A phenylalanine set between two arginines marks a loop on this target, a VOC family protein from Nocardiopsis. That loop and a strand near the start of the chain made up much of the site for a 78-residue minibinder.

Target sequence: MPTAALDQIVVNSAAPADLARFWAWLLGAEQVDRADGWSFLPAAAGRPRISFQPDPDPAEGRFRFHLDVRVEDIAAVARAAREKGAAVEGPVVTDAQGAFQRMADPEGNVFCLTSPSSS

Starting binder: SRDRLKARLGDATYSLRKVGEDDEALWYAAKGTLKLDGEKYVLQAIYKLPKDATDDDIAAVKEEFKKFFESQVARADR

Co-folded model of the target and the binder:
Amino acid sequence: MPTAALDQIVVNSAAPADLARFWAWLLGAEQVDRADGWSFLPAAAGRPRISFQPDPDPAEGRFRFHLDVRVEDIAAVARAAREKGAAVEGPVVTDAQGAFQRMADPEGNVFCLTSPSSS
Amino acid sequence: SRDRLKARLGDATYSLRKVGEDDEALWYAAKGTLKLDGEKYVLQAIYKLPKDATDDDIAAVKEEFKKFFESQVARADR
Repeated sequence: MPTAALDQIVVNSAAPADLARFWAWLLGAEQVDRADGWSFLPAAAGRPRISFQPDPDPAEGRFRFHLDVRVEDIAAVARAAREKGAAVEGPVVTDAQGAFQRMADPEGNVFCLTSPSSS
Repeated sequence: SRDRLKARLGDATYSLRKVGEDDEALWYAAKGTLKLDGEKYVLQAIYKLPKDATDDDIAAVKEEFKKFFESQVARADR
């Protein structure tokens, strides 16, 4: 019998509140800042809580965890995300499932914006 | 490439350690790390277990986390 629950995903961050603010905007989520320096986005339908753990010197290299963020207009959201500190990490790729664009958040964590195809 | 990814997923390292306990639950932190072709993949999660969780329950969490990590790496490799 399943006796455990995935409670949260944890992202190490040099600036938890700032990084949480970016993700709260992108996901349309509320943000909670804790006294111990963590920040988090509470769980919502279809996703676990996302927590940002303070780490003043995050590991070198690129973090790769994959969040697909479904949006209606990839170009519009990518532009807005860049104004908030994100980077475009590749072209828009279209396939049978729809389109995606690889992005990095303000601390270099990779994610994708996705939109489904009309079929 | 998908076959190569599967072969290289065997190089991933995983940890699962108890990080807390309260009146409701045992709390475990899971971490998976893989370096593949100069890229570093890291996934961290917290799992909530019932207070009566057995060693078999904890092992099942580790297996579930491994599957989760593998799916994240596969998505990121596309």

Every structure and binding effect described here was computed, and none was measured.

At the start, the binder's third strand paired with the target's backbone between Ala5 and Val10. Its second helix lay against the target's His66, and its terminal Arg78 reached the target's Asp68 and Phe100. Each design below made one or more replacements in the working design, meaning the best so far.

## Design 1: Leucine on the second helix

R75L left predicted affinity about the same. The binder's Arg75 had rested against the target's His66, and leucine did too, suggesting that this contact needed no positive charge. The binder's Lys40 also met the target's Glu60, but the starting sequence remained the working design.

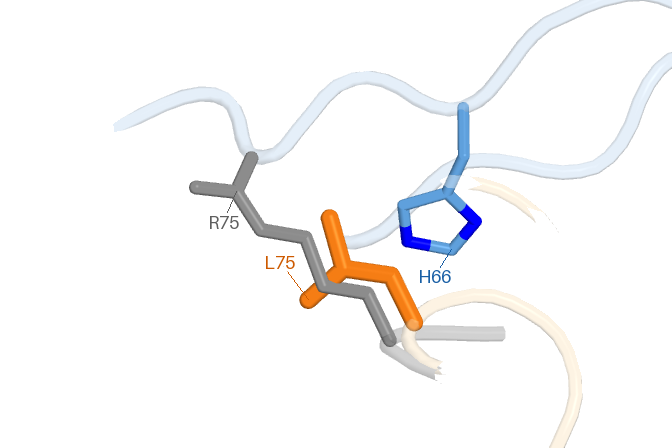
R75L beside the target's His66, with the old side chain in gray, the new one in orange and target residues in blue. Here and below, any dashes link polar atoms that lie close in one sampled model; only those that persist from model to model count as bonds in the text.

## Design 2: An acid in the pairing strand

With Q44E, the binder was predicted to bind more weakly. Its Gln44 had paired backbones with the target's Val10, packed against that residue and hydrogen-bonded to Asn12. Glutamate is similar in shape, but it is charged and its side chain cannot donate a hydrogen bond. No reliable pose emerged to show which difference mattered.

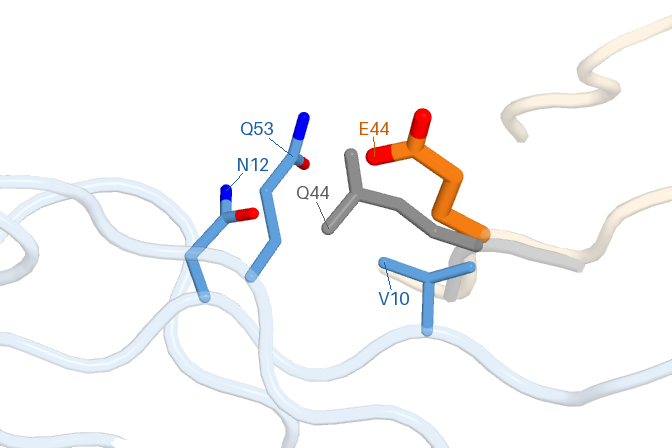
Q44E with the target's Val10, Asn12 and Gln53.

## Design 3: Position 57

D57L raised predicted affinity. The binder's Asp57, on the second helix, had no consistent partner on the target, while leucine just brushed the target's Ala4. A nonpolar side chain may suit that small methyl group better, though so light a touch explains little. This became the working design.

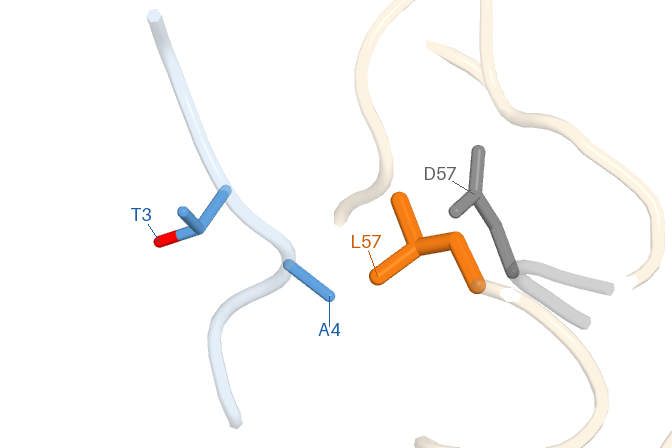
D57L near the target's Thr3 and Ala4.

## Design 4: Two strand positions and a serine

V42T, A45V and R75S together weakened the modelled interaction. The binder's Thr42 made backbone hydrogen bonds to the target's Phe63 and Phe65, and Val45 pressed on Leu6 and Ile9, which alanine had only grazed. At position 75, a salt bridge that arginine made to the target's Asp68 in the working design became a hydrogen bond from serine.

Meanwhile, the binder's Gln44 lost the target's Asn12, and its Phe68 lost Ile9. New contacts had displaced old ones, with no single replacement clearly responsible.

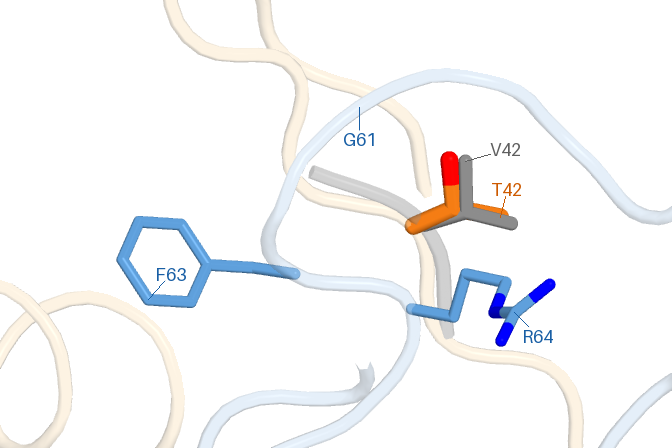
V42T with the target's Gly61, Phe63 and Arg64.

## Design 5: Threonine alone

V42T by itself made no clear difference to predicted affinity and was not kept. The binder's Val42 had skimmed the target's loop, whereas threonine formed a backbone hydrogen bond with Arg64. This replacement alone therefore did not account for the previous decline.

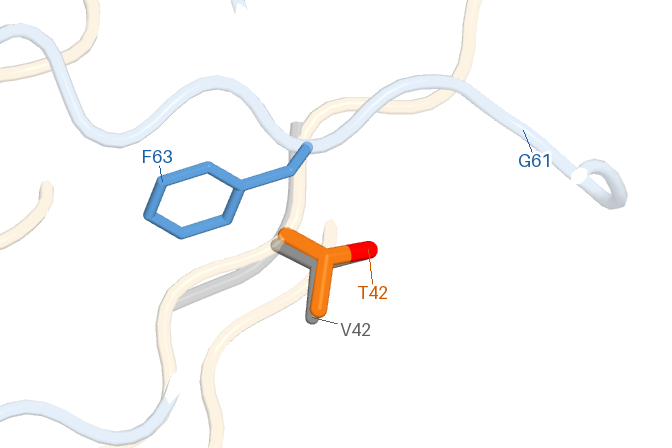
V42T near the target's Gly61 and Phe63.

## Design 6: Methionine at position 46

I46M gave a poorer predicted binder. Like isoleucine, the binder's Met46 paired with the backbone of the target's Asp7 and Gln8 and packed against Gln8, but it no longer lay against Val10. Isoleucine branches at its beta carbon, a shape that favors strands, so the flexible methionine may have supported the pairing less well.

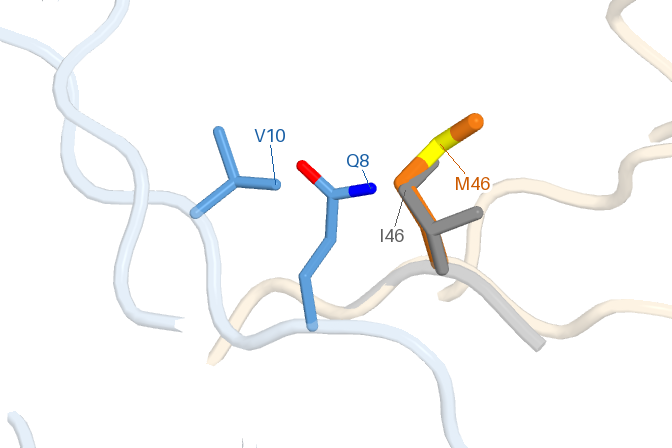
I46M with the target's Gln8 and Val10.

## Design 7: Two methionines and a tryptophan

Predicted affinity fell sharply with Y41M, L43W and P50M. In the working design, the binder's Leu43 had touched the target's Phe65, Pro50 had touched Pro2, and Tyr41 had no stable contact. The variant could not be placed with confidence. Tryptophan's bulk or the loss of proline's rigidity could have contributed, but their effects could not be separated.

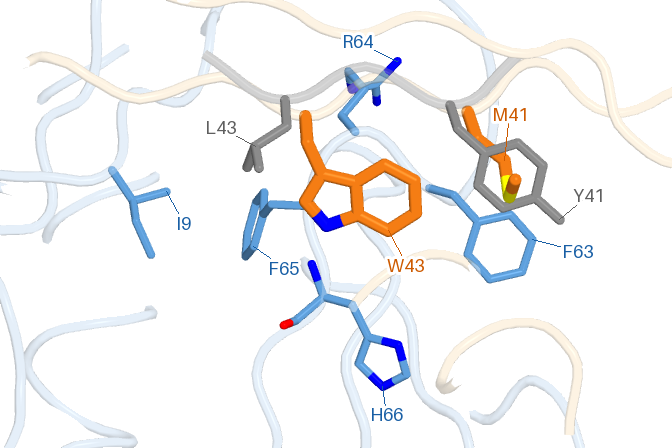
L43W and Y41M with the target's Ile9 and Phe63 through His66.

## Design 8: Tyrosine, aspartate and lysine

The combination of W27Y, L57D and R75K was predicted to bind much more weakly. The binder's Trp27, on its second strand, had packed against the target's Asp7, which the smaller tyrosine hardly reached. Asp57 undid the earlier gain-giving replacement and grazed the target's Thr3 instead of Ala4. Lys75 touched the target's Asp68 without arginine's salt bridge, and the binder's Pro50 lost Pro2. The cost may have been spread across these changes.

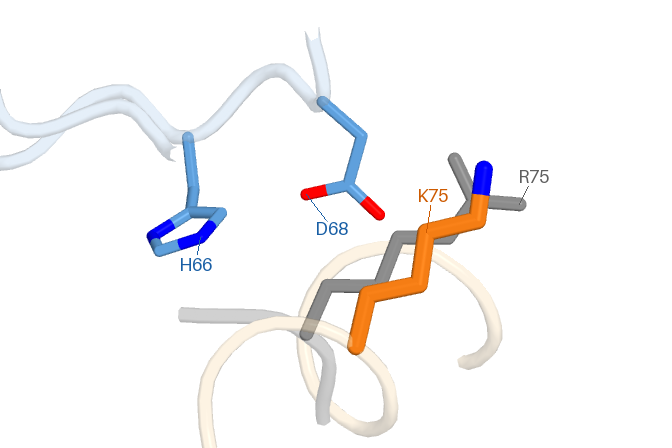
R75K with the target's His66 and Asp68.

## Design 9: Three smaller side chains

I46V, F68L and R75A strengthened the modelled interaction and became part of the working design. The binder's Val46 kept the backbone pairing and the contact with the target's Gln8, but gave up Val10. Leu68 only brushed the target's Leu6 and Ile9, where phenylalanine had packed. Ala75 traded the salt bridge to the target's Asp68 for a faint touch on His66.

Elsewhere, the binder's Leu57 settled onto the target's Ala4 and its Ala76 onto Phe63. Less bulk may have let the helix sit better, though the credit belonged to the group. Since valine also lost Val10, that contact alone seemed unlikely to explain methionine's result.

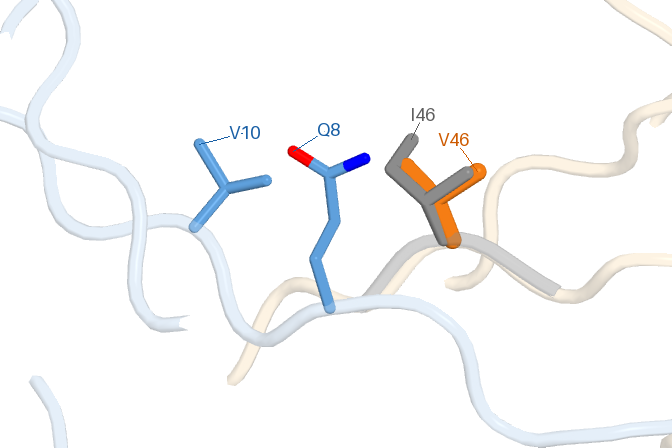
I46V with the target's Gln8 and Val10.

## Design 10: Isoleucine, asparagine and histidine

Y41I, V46N and A76H produced a far poorer predicted binder, with no dependable pose. The binder's Tyr41 and Ala76 had both rested on the target's Phe63, and Ala76 had also touched His66 and made a backbone hydrogen bond to Arg102. Histidine may have crowded that spot. Asparagine, which favors strands less than valine, may also have unsettled the pairing with the target's Asp7 and Gln8.

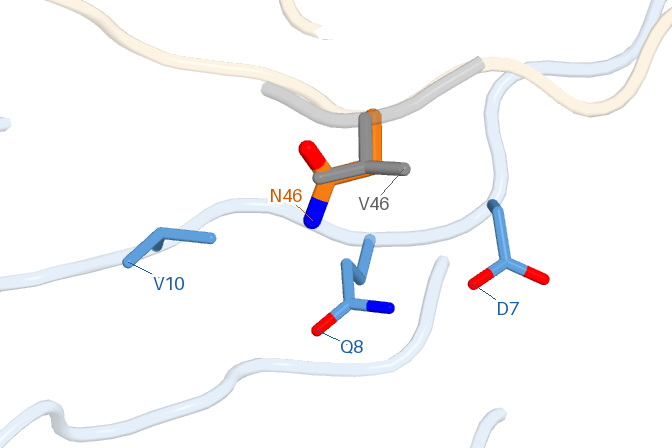
V46N laid onto the earlier design's pose, with the target's Asp7, Gln8 and Val10.

## Design 11: Methionine, glycine and tyrosine

With Y41M, K48G and L68Y, predicted affinity decreased steeply, and the binder's placement was uncertain. Its Tyr41 had lain against the target's Phe63, Lys48 had paired backbones with Ala5, and Leu68 had sat lightly by Leu6 and Ile9. Glycine can make the same backbone bonds, but its flexibility may have frayed the strand. Losing one aromatic ring and adding another elsewhere could equally have mattered.

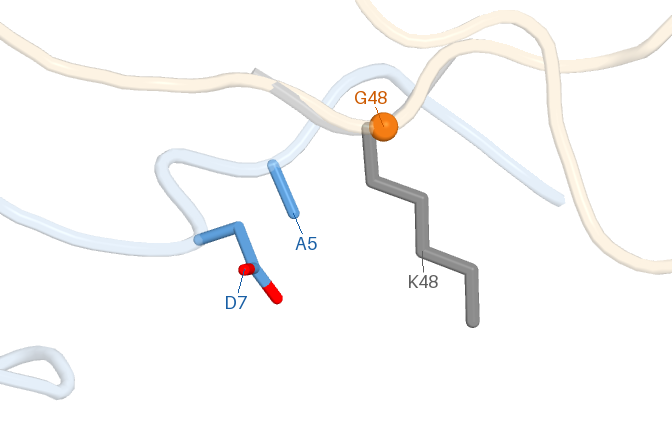
K48G laid onto the earlier design's pose, with the target's Ala5 and Asp7.

## Design 12: Valine at the terminus

R78V made the modelled interaction much weaker. The binder's Arg78 had formed a salt bridge with the target's Asp68, packed against Phe100 and Cys112, and made a backbone hydrogen bond to Arg102. Short, uncharged valine retained only a slight touch on Arg102. The binder's Val42 also lost its backbone bond to the target's Phe63, and Leu57 lost Ala4, suggesting that the arginine helped steady the whole pose.

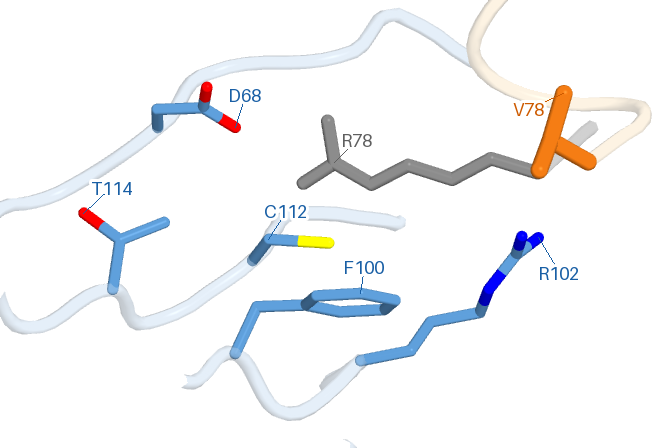
R78V with the target's Asp68, Phe100, Arg102, Cys112 and Thr114.

## Design 13: Alanine at position 46

Predicted affinity dropped a long way with V46A. The binder's Ala46 still paired with the target's Asp7 and Gln8 and still touched Gln8, so the contacts did not explain the loss. A preference for beta-branched residues would fit this result, along with those for methionine and asparagine.

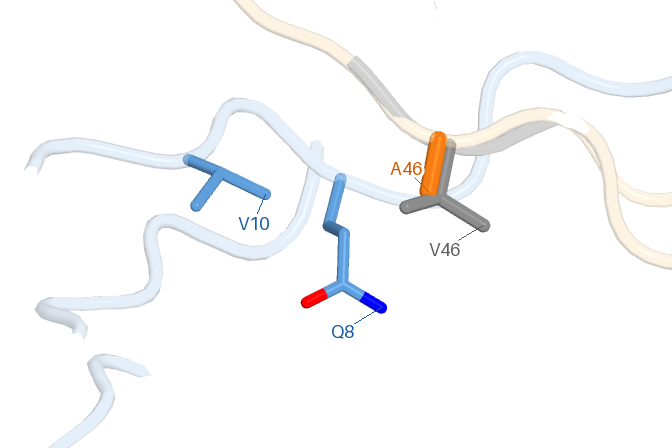
V46A with the target's Gln8 and Val10.

## Design 14: Glutamine at the terminus

The R78Q design was predicted to bind more weakly. Glutamine held none of arginine's contacts with the target's Asp68, Phe100, Cys112 or Arg102, and the binder's Leu57 again left the target's Ala4. A fairly long polar side chain was apparently no substitute for arginine's reach and charge.

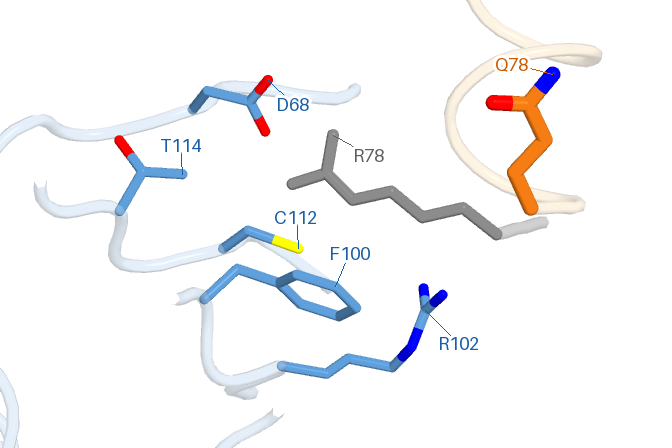
R78Q with the target's Asp68, Phe100, Arg102, Cys112 and Thr114.

## Design 15: Position 42 in a new background

V42T increased predicted affinity this time and joined the working design. The binder's Thr42 made the same backbone pairing with the target's Phe63 as valine had, while Leu57 lost its packing on Ala4. These contacts offered no clear reason for the gain. Threonine keeps valine's branching and adds a hydroxyl, which may suit the polar surroundings, but its benefit appeared only after the replacements of design 9.

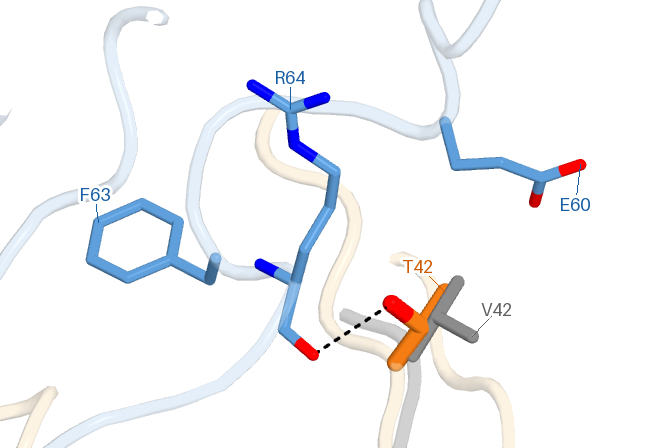
V42T with the target's Glu60, Phe63 and Arg64.

## Design 16: Valine at position 45

A45V yielded a much poorer predicted binder. The binder's Val45 packed against the target's Leu6 and Ile9, which alanine had scarcely touched, and its Ala75 moved onto His66. However, the binder's Leu43 lost the target's Ile9. As in design 4, valine's arrival coincided with another residue losing Ile9, suggesting there was little room for extra bulk.

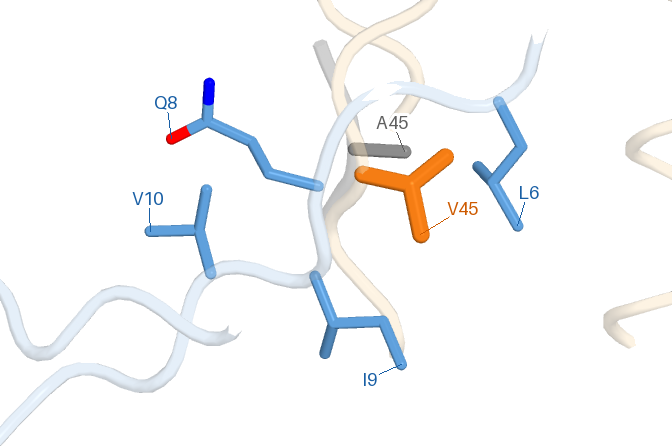
A45V with the target's Leu6, Gln8, Ile9 and Val10.

## Design 17: Glutamate in a new background

With Q44E, predicted affinity fell heavily. The binder's Glu44 retained the backbone pairing with the target's Val10, but lost both the packing against it and the hydrogen bond to Asn12. Together with design 2, this suggested that a neutral amide suited the spot better than a carboxylate, which is costly to draw out of water.

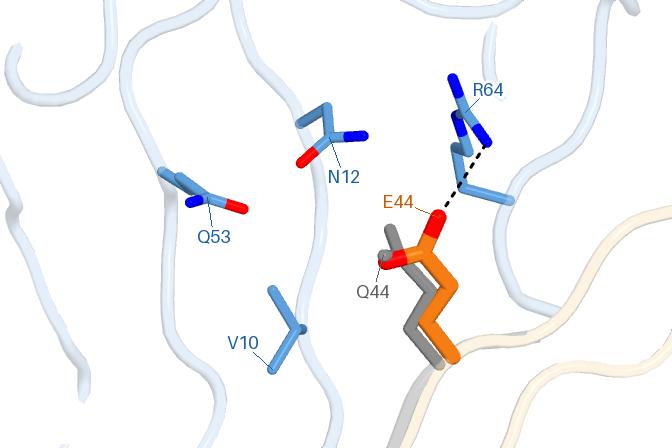
Q44E with the target's Val10, Asn12, Gln53 and Arg64.

## Design 18: Threonine, leucine and lysine

L43T, A75L and R78K greatly weakened the modelled interaction, leaving no trustworthy pose. The binder's Leu43 had packed on the target's Ile9, Ala75 had grazed His66, and Arg78 had engaged Asp68 and Phe100. Threonine offers less nonpolar surface, and lysine lacks arginine's flat guanidinium group. Leucine at 75 had been tolerated in an earlier background, but no replacement was isolated here.

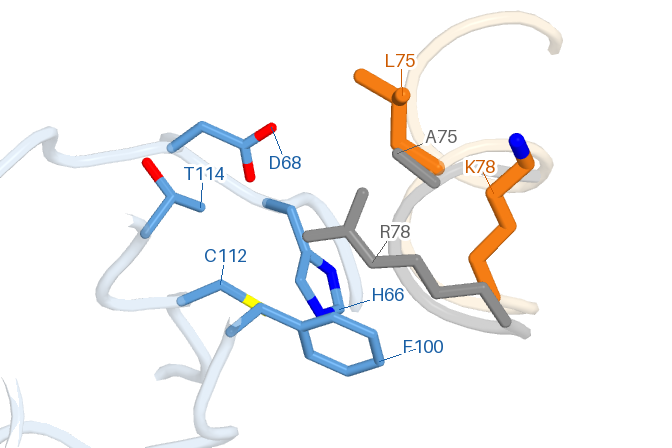
R78K and A75L with the target's His66, Asp68, Phe100, Cys112 and Thr114.

## What the predictions favored

Design 15 was the best overall, carrying V42T, I46V, D57L, F68L and R75A. It had a confidently modelled interface and was predicted to bind far more tightly than the starting binder.

Final binder: SRDRLKARLGDATYSLRKVGEDDEALWYAAKGTLKLDGEKYTLQAVYKLPKDATDDLIAAVKEEFKKLFESQVAAADR

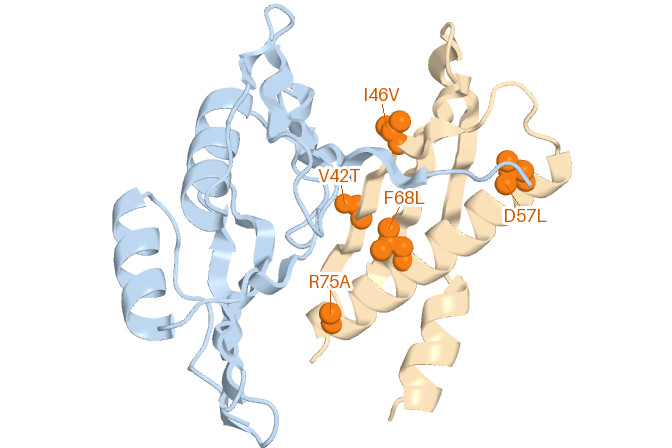
The final complex, with the target in pale blue, the binder in pale orange and side chains that differ from the start as orange spheres.

The predictions favored a binder strand whose positions 44, 46 and 48 paired with the target from Ala5 to Val10, and whose position 42 paired with Phe63. They preferred glutamine at 44 to reach the target's Asn12, a small alanine at 45, and beta-branched valine or isoleucine at 46. Arginine at 78 supplied both charge for the target's Asp68 and packing for Phe100.

Around these, leucine at binder position 57 helped, as did threonine at 42 in the later background. Smaller residues at 68 and 75 were favored as part of a group. The binder's Trp27, Tyr41, Leu43 and Ala76 contacted the target's Asp7, Phe63, Ile9 and His66, respectively, but were never replaced singly, so their importance was less certain.

The replacements to avoid, on these predictions, were an acid at 44, added bulk at 45, a side chain without beta branching at 46, and anything that gave up the terminal arginine.